# Side-chain substitutions in a minibinder against a tail assembly chaperone

A tryptophan, with its broad indole ring, stood out at the binding site of the target, a tail assembly chaperone from Halobacteria. The binder was a 68-residue minibinder. All complexes described here were modeled, and the binding outcomes were predicted from them rather than measured.

Target sequence: MAQTDNSNTVTDLETYREYILGVRITERTTADGETRYRFEAPDHQRIAFDDPDMATLYADVYFDVNGFQEAGTGDRGVPPTVIQAGRDTLVAYFLTQDGVDVHWAASFYGEKPEKIERYVSRVRKRSKKIREGAKEQGHV

Starting binder sequence: SPPRKPRNPALRRFVRRVARAFRIAIREAERRQRELGLPEEEEDPDPGEPQTIAEMRRTLRRVLEALQ

Structure prediction before any mutation:
């Protein structure tokens, strides 16, 4: 599940990963020592993850479909651009949701776990190509 | 074999939202296909290509099975 970040007691804030187009992941540590990774993008609802790999996968999906707005979609459903995207993109989006792991996704699609991992790899590579292409066109 | 059921309430709520999203997407795609005279969909596109109506229907069936 996409998680809305409502933490009130942040004691340390660091950039975990910087992307283009105003997208980044921040590392936020609370007074009790818990660390969360917040996905940040223009006009996008704040979404926090416990696992930085899920935050980066979420960013990869975001770029793969040329962005989307989660404001209101977390309560209303899955972004339309994700639902209509390729099977690999949809699988990657599912894996960013709470309670979804590779084995559940494999069972859900009737596939082997190795195929799910290949789908994720395809999305990550495509996302990187999209970001590189945007830089070549002058976007930062 | 049937899909695994959601293990927790949050995942179950997410799966319900997925079902709703697919129903909407399928209805809109079917309307567009009829109104624009688009050709019959390919049966199995590459994983990186947009899903066909047939593929979305298969996924929706699995989503609904997971909710039962």
């Amino acid at each position: 599940m996409a998680q809305t970040d409502n933490s009130n007691t942040v004691t340390d804030l660091e950039t975990y990963r910087e992307y283009i187009l105003g997208v980044r992941i921040t590392e936020r540590t609370t007074a009790d020592g818990e660390t969360r990774y917040r996905f940040e993008a223009p006009d996008h609802q704040r979404i926090a993850f416990d696992d930085p790999d899920m935050a980066t996968l979420y960013a990869d999906v975001y770029f793969d479909v040329n962005g989307f707005q989660e404001a209101g979609t977390g309560d209303r459903g899955v972004p339309p651009t994700v639902i209509q995207a390729g099977r690999d993109t949809l699988v990657a989006y599912f894996l960013t949701q709470d309670g979804v792991d590779v084995h559940w996704a494999a069972s859900f699609y009737g596939e082997k776990p190795e195929k799910i991992e290949r789908y994720v790899s395809r999305v990550r590579k495509r996302s990187k190509k999209i970001r590189e292409g945007a830089k070549e066109q002058g976007h930062v | 074999s049937p899909p695994r059921k959601p293990r927790n309430p949050a995942l179950r709520r997410f799966v319900r939202r997925v079902a709703r999203a697919f129903r909407i997407a399928i209805r809109e795609a079917e309307r567009r296909q009829r109104e624009l005279g688009l050709p019959e969909e390919e049966e199995d596109p590459d994983p990186g290509e947009p899903q066909t109506i047939a593929e979305m229907r298969r996924t929706l069936r699995r989503v609904l099975e997971a909710l039962q």

The binder's first helix lay across target residues Trp104, Phe94 and Ile83, its second helix met target Arg87 and Phe108, and its loops added backbone hydrogen bonds. Each candidate was made by substitution in the running best, initially the starting binder, and compared with it.

## R4P and F22L

Binder Arg4, in the N-terminal loop, touched target Trp104 and Ser107 and hydrogen-bonded to them through its backbone. Binder Phe22, in the first helix, rested on target Ile83 and Leu90. My guess from the predictions was that R4P with F22L strengthened binding.

Pro4 lost those hydrogen bonds but extended its packing to target Phe108, while Leu22 kept only target Ile83. Proline's rigid ring may have suited the aromatic patch, though neither substitution could be credited alone. Both were carried forward.

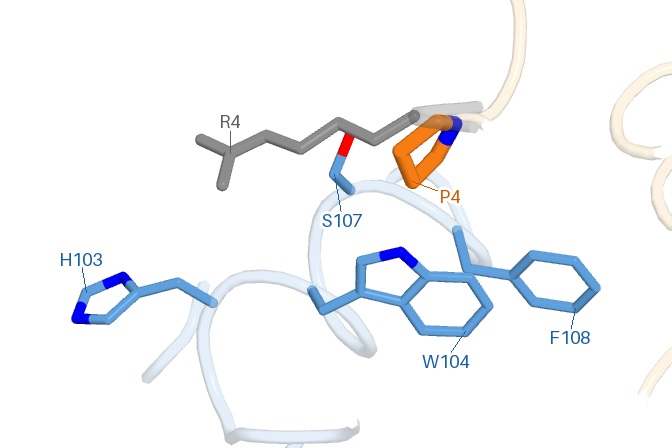
R4P beside target Trp104, Ser107 and Phe108, with the old side chain gray, the new one orange and target residues blue. Throughout, dashed lines are the polar contacts of just the one model drawn; the text counts only contacts that most of the models share.

## V18H

Binder Val18, in the first helix, sat against target Phe94. Computationally, the binder carrying V18H bound very unfavorably compared with the running best.

No reliable bound arrangement emerged, leaving no new contacts to interpret. A polar imidazole was plausibly a poor match for this nonpolar spot, and valine stayed.

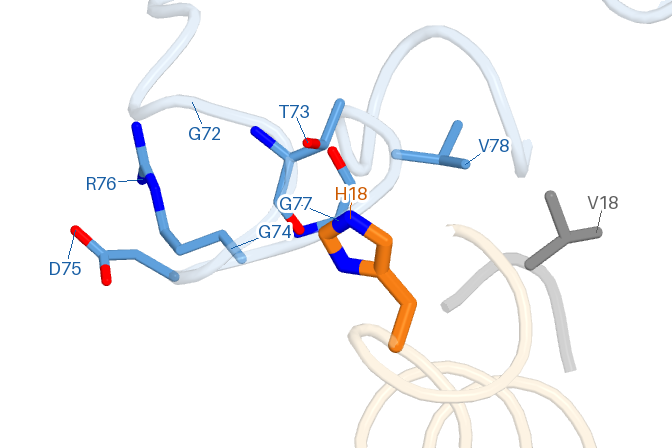
V18H, overlaid on the earlier design's pose, beside the target stretch from Gly72 to Val78.

## F14R and E55D

Binder Phe14, in the first helix, nestled against target Tyr93, Phe94 and Gln97, while Glu55, in the second, formed a salt bridge with target Arg87. When it came to F14R with E55D, predicted binding got much worse.

Arg14 hydrogen-bonded to target Gln97 but left both aromatic rings, and the shorter Asp55 had no stable partner. Either loss could have been responsible, and neither substitution was kept.

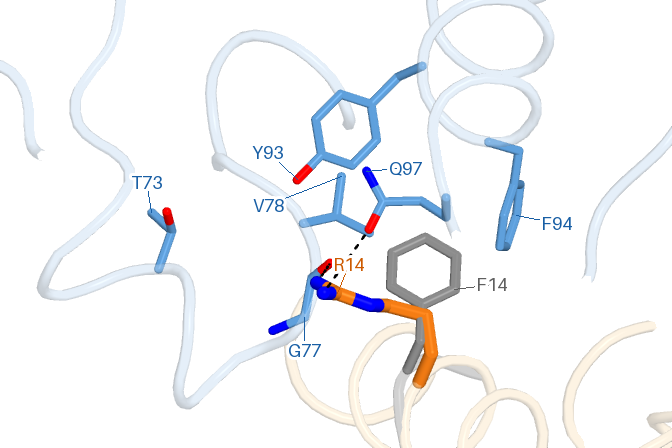
F14R near target Tyr93, Phe94 and Gln97.

## L11G

Binder Leu11, early in the first helix, touched target Gly99 and Trp104. Relative to the running best, L11G seemed in the model to strongly disfavor complex formation.

The candidate could not be placed on the target with confidence and was dropped. Glycine removed a hydrophobic side chain and may also have loosened the helix.

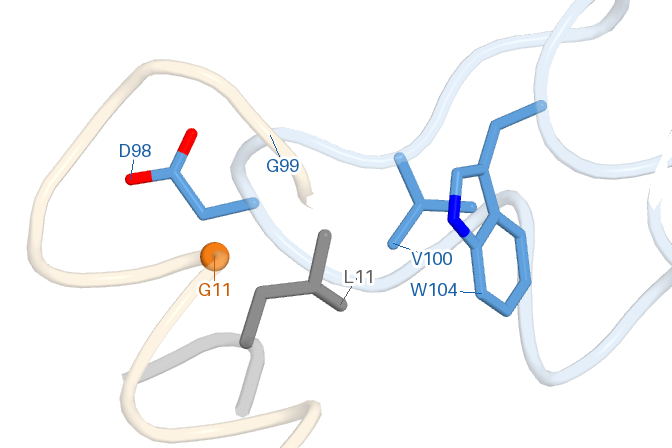
L11G beside target Gly99, Val100 and Trp104.

## G48Y

Binder Gly48, in the loop between the helices, only grazed target Gly86, Asp88, Arg122 and Arg126. My reading of the prediction was that G48Y greatly weakened binding.

Tyr48 reached target Arg126, but binder Asp46 lost its salt bridge to target Arg122, and binder Gln51 switched a backbone hydrogen bond from target Ala85 to Gln84. The bulky ring probably displaced the loop. Glycine was retained.

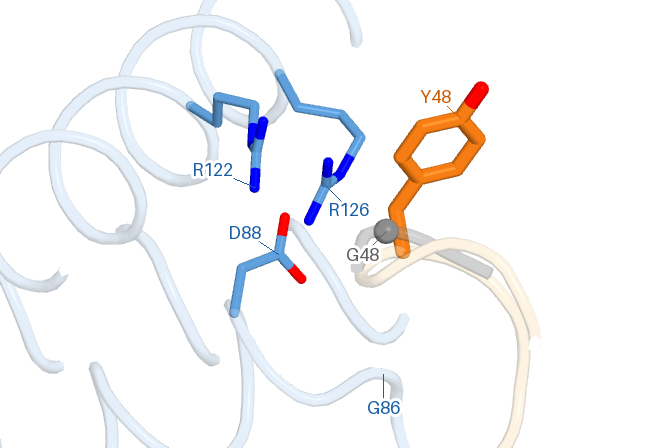
G48Y among target Gly86, Asp88, Arg122 and Arg126.

## R17W

Binder Arg17, in the first helix, leaned on target Gly77. Computationally, the R17W candidate bound comparably to the running best.

Trp17 covered target Gly74, Arg76 and Gly77 and hydrogen-bonded to the Gly74 backbone. Extra contact with this loop apparently offered little, so arginine stayed.

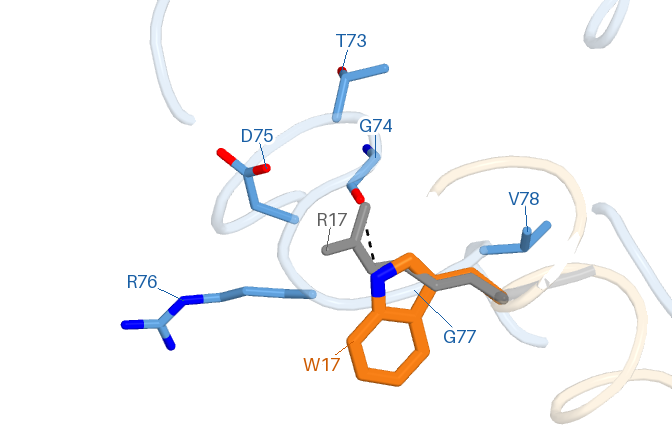
R17W alongside target Gly74, Arg76 and Gly77.

## K5T and L22F

Binder Lys5, in the N-terminal loop, brushed target Trp104, and binder Leu22 touched target Ile83. Now, when it came to K5T with L22F, modeled binding got worse.

Thr5 remained marginal, and Phe22 regained target Leu90, but the salt bridge from binder Asp46 and the packing of binder Gln51 against target Gly86 disappeared. Leucine at position 22 had now been in the preferred design twice, though never as an isolated change. The pair was discarded.

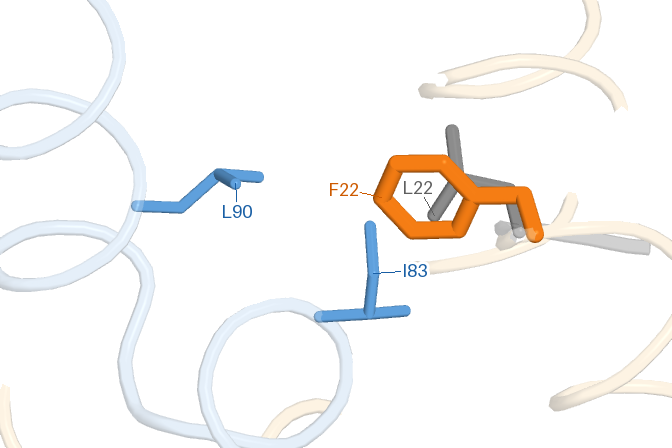
L22F next to target Ile83 and Leu90.

## P50K

Binder Pro50, in the connecting loop, skimmed target Gln84, Ala85 and Gly86. Relative to the running best, P50K seemed to leave predicted complex formation essentially unaffected.

Lys50 settled against target Gln84, while binder Asp46 lost its salt bridge. The changes may have offset each other, or both may have mattered little. Proline was kept.

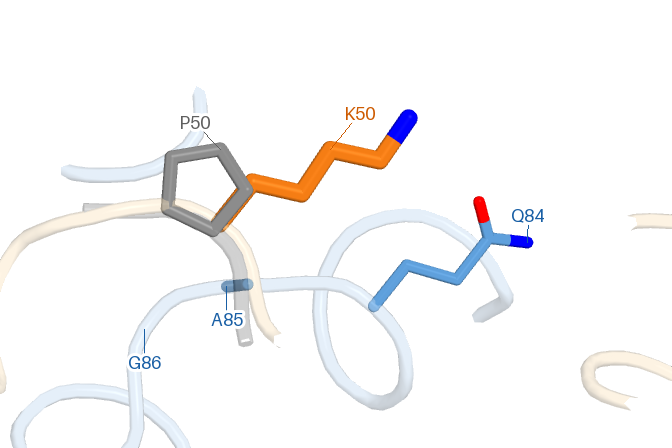
P50K near target Gln84, Ala85 and Gly86.

## V18L

Binder Val18 still rested on target Phe94. My guess from the modeling was that V18L left binding about the same.

Leu18 kept that contact and added target Val78. Taken with the histidine result, this suggested that aliphatic character mattered more here than exact size. The running best kept valine.

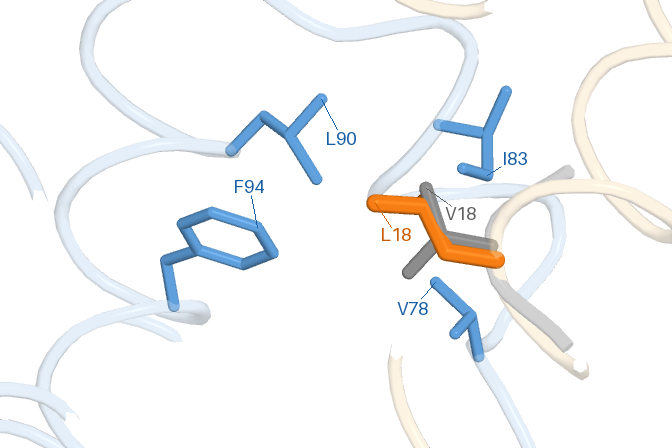
V18L with target Val78, Ile83, Leu90 and Phe94.

## L11M

Binder Leu11 lay against target Gly99 and Trp104. Computationally, the binder carrying L11M bound favorably compared with the running best.

Met11 held both contacts and added target Val100. Nearby, the backbone of binder Lys5 hydrogen-bonded to target Trp104, while binder Arg7 met that ring and bonded to the target Gly99 backbone. The flexible, unbranched methionine perhaps fitted more closely and let the neighboring loop settle. L11M was carried forward.

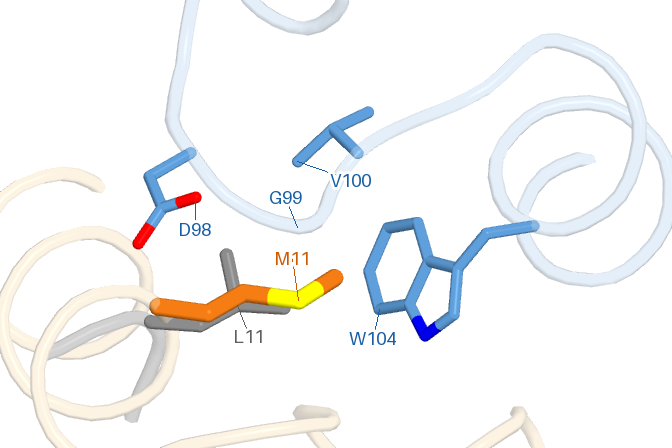
L11M beside target Gly99, Val100 and Trp104.

## P47G

Binder Pro47, in the connecting loop, made backbone-to-backbone hydrogen bonds with target Arg87 and Asp88 and touched target Asp88 and Tyr119. When it came to P47G, predicted binding stayed about where it was.

Gly47 lost the packing but preserved the hydrogen bonds, suggesting that the backbone did most of the work here. The substitution was not adopted.

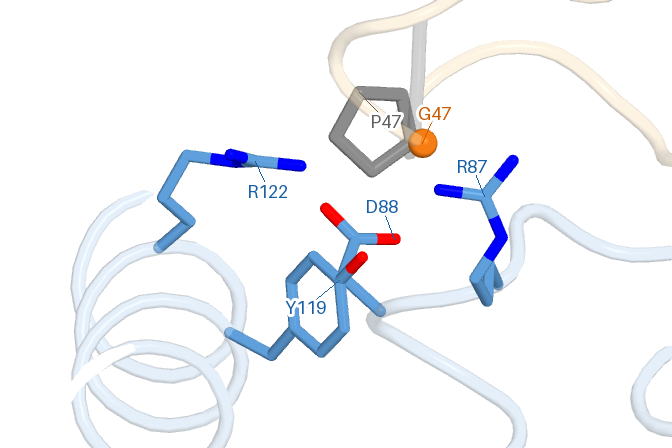
P47G near target Arg87, Asp88, Tyr119 and Arg122.

## V15L

Binder Val15, one helical turn beyond Met11, scarcely reached target Trp104. Relative to the running best, V15L seemed to favor complex formation in the model.

Leu15 packed against the indole, its extra carbon probably closing a gap that valine had left. V15L joined the running best.

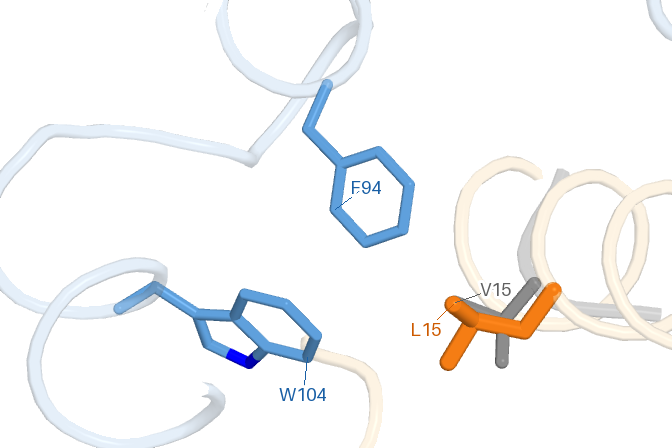
V15L with target Phe94 and Trp104.

## R17M

Binder Arg17 had target Gly77 as its packing partner. My reading of the prediction was that R17M left binding roughly unchanged.

Met17 made the same contact. Since charged, aromatic and thioether side chains fared alike, this position appeared permissive. Arginine remained.

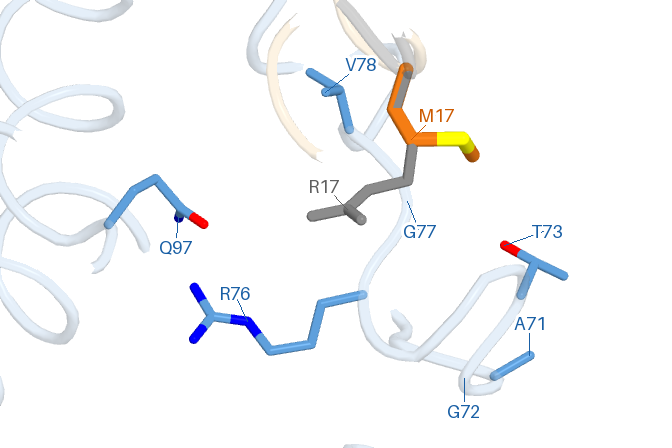
R17M alongside target Arg76, Gly77 and Val78.

## F14D

The ring of binder Phe14 met target Tyr93, Phe94 and Gln97. Computationally, the F14D candidate bound unfavorably compared with the running best.

Asp14 made only glancing contact with target Gln97 and Asp98. A short carboxylate presumably could not replace the aromatic packing and may have been repelled by target Asp98. This candidate isolated the contribution of position 14 and was set aside.

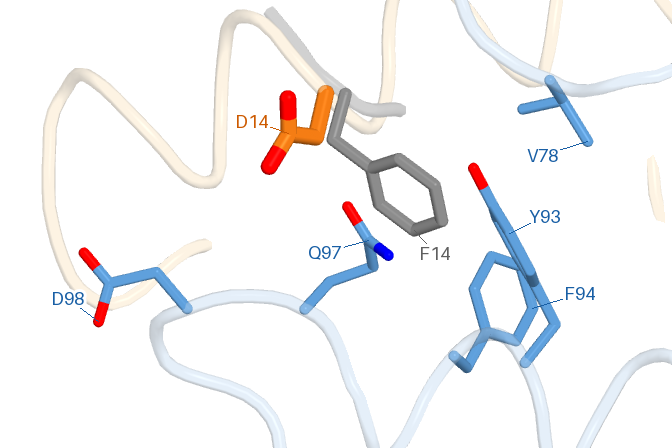
F14D near target Tyr93, Phe94, Gln97 and Asp98.

## F14Y

F14Y added a hydroxyl to the binder ring that touched target Tyr93, Phe94 and Gln97. With this substitution, modeled binding stayed near where it was.

Tyr14 kept target Gln97 but traded the aromatic partners for packing and a hydrogen bond at the target Gly77 backbone. The new interactions may have compensated for the old. Phenylalanine was retained.

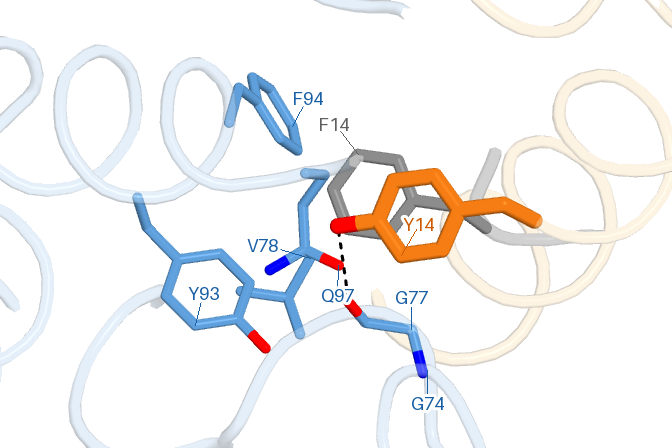
F14Y among target Gly77, Tyr93, Phe94 and Gln97.

## R20S

Binder Arg20, in the first helix, had no lasting contact with the target. Relative to the running best, R20S seemed to leave computed complex formation largely unaffected.

Ser20 found no partner either, as expected of a position outside the interface, and was not kept.

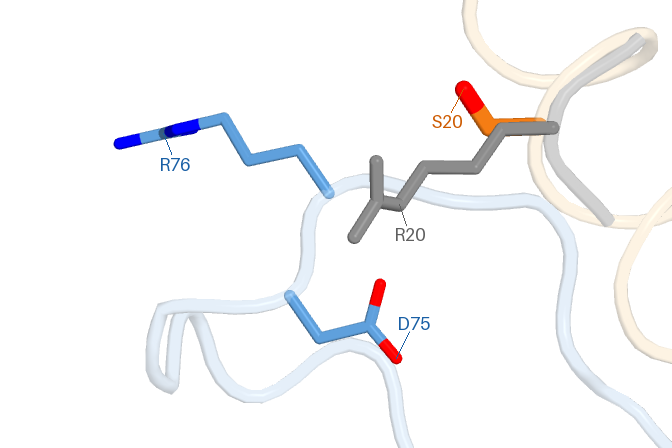
R20S with target Asp75 and Arg76.

## The overall best design

The best candidate carried R4P, L11M, V15L and F22L. It was predicted to bind far better than the starting binder, and its interface was modeled with confidence.

Final binder sequence: SPPPKPRNPAMRRFLRRVARALRIAIREAERRQRELGLPEEEEDPDPGEPQTIAEMRRTLRRVLEALQ

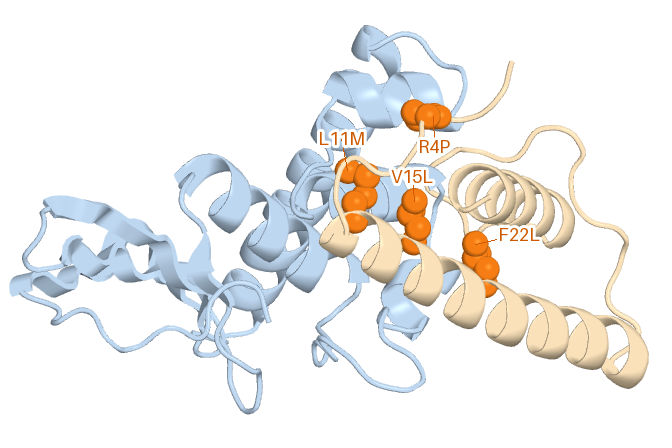
The whole final complex, with the target pale blue, the binder pale orange and side chains that differ from the start as orange spheres.

## What the target wanted from a binder

The predictions favored nonpolar cover around target Trp104, from methionine at binder position 11 and leucine at 15. Binder Pro4 joined that patch and Leu22 met target Ile83, although their benefit was seen only as a pair. Near target Phe94, the preference was for an aromatic ring at binder position 14 and an aliphatic side chain at 18.

The favored design also kept glycine at 48, the backbone hydrogen bonds of binder positions 47 and 51, and salt bridges from binder Asp46 and Glu55 to target Arg122 and Arg87, respectively. Neither acid was substituted alone. Binder positions 17, 20, 47 and 50 tolerated the replacements tried.

The predictions argued against glycine at 11, charge at 14, histidine at 18 and a bulky tyrosine at 48. Added contacts alone did not ensure a gain: the single substitutions that improved predicted binding both placed a better-fitting hydrophobic side chain against the target's tryptophan.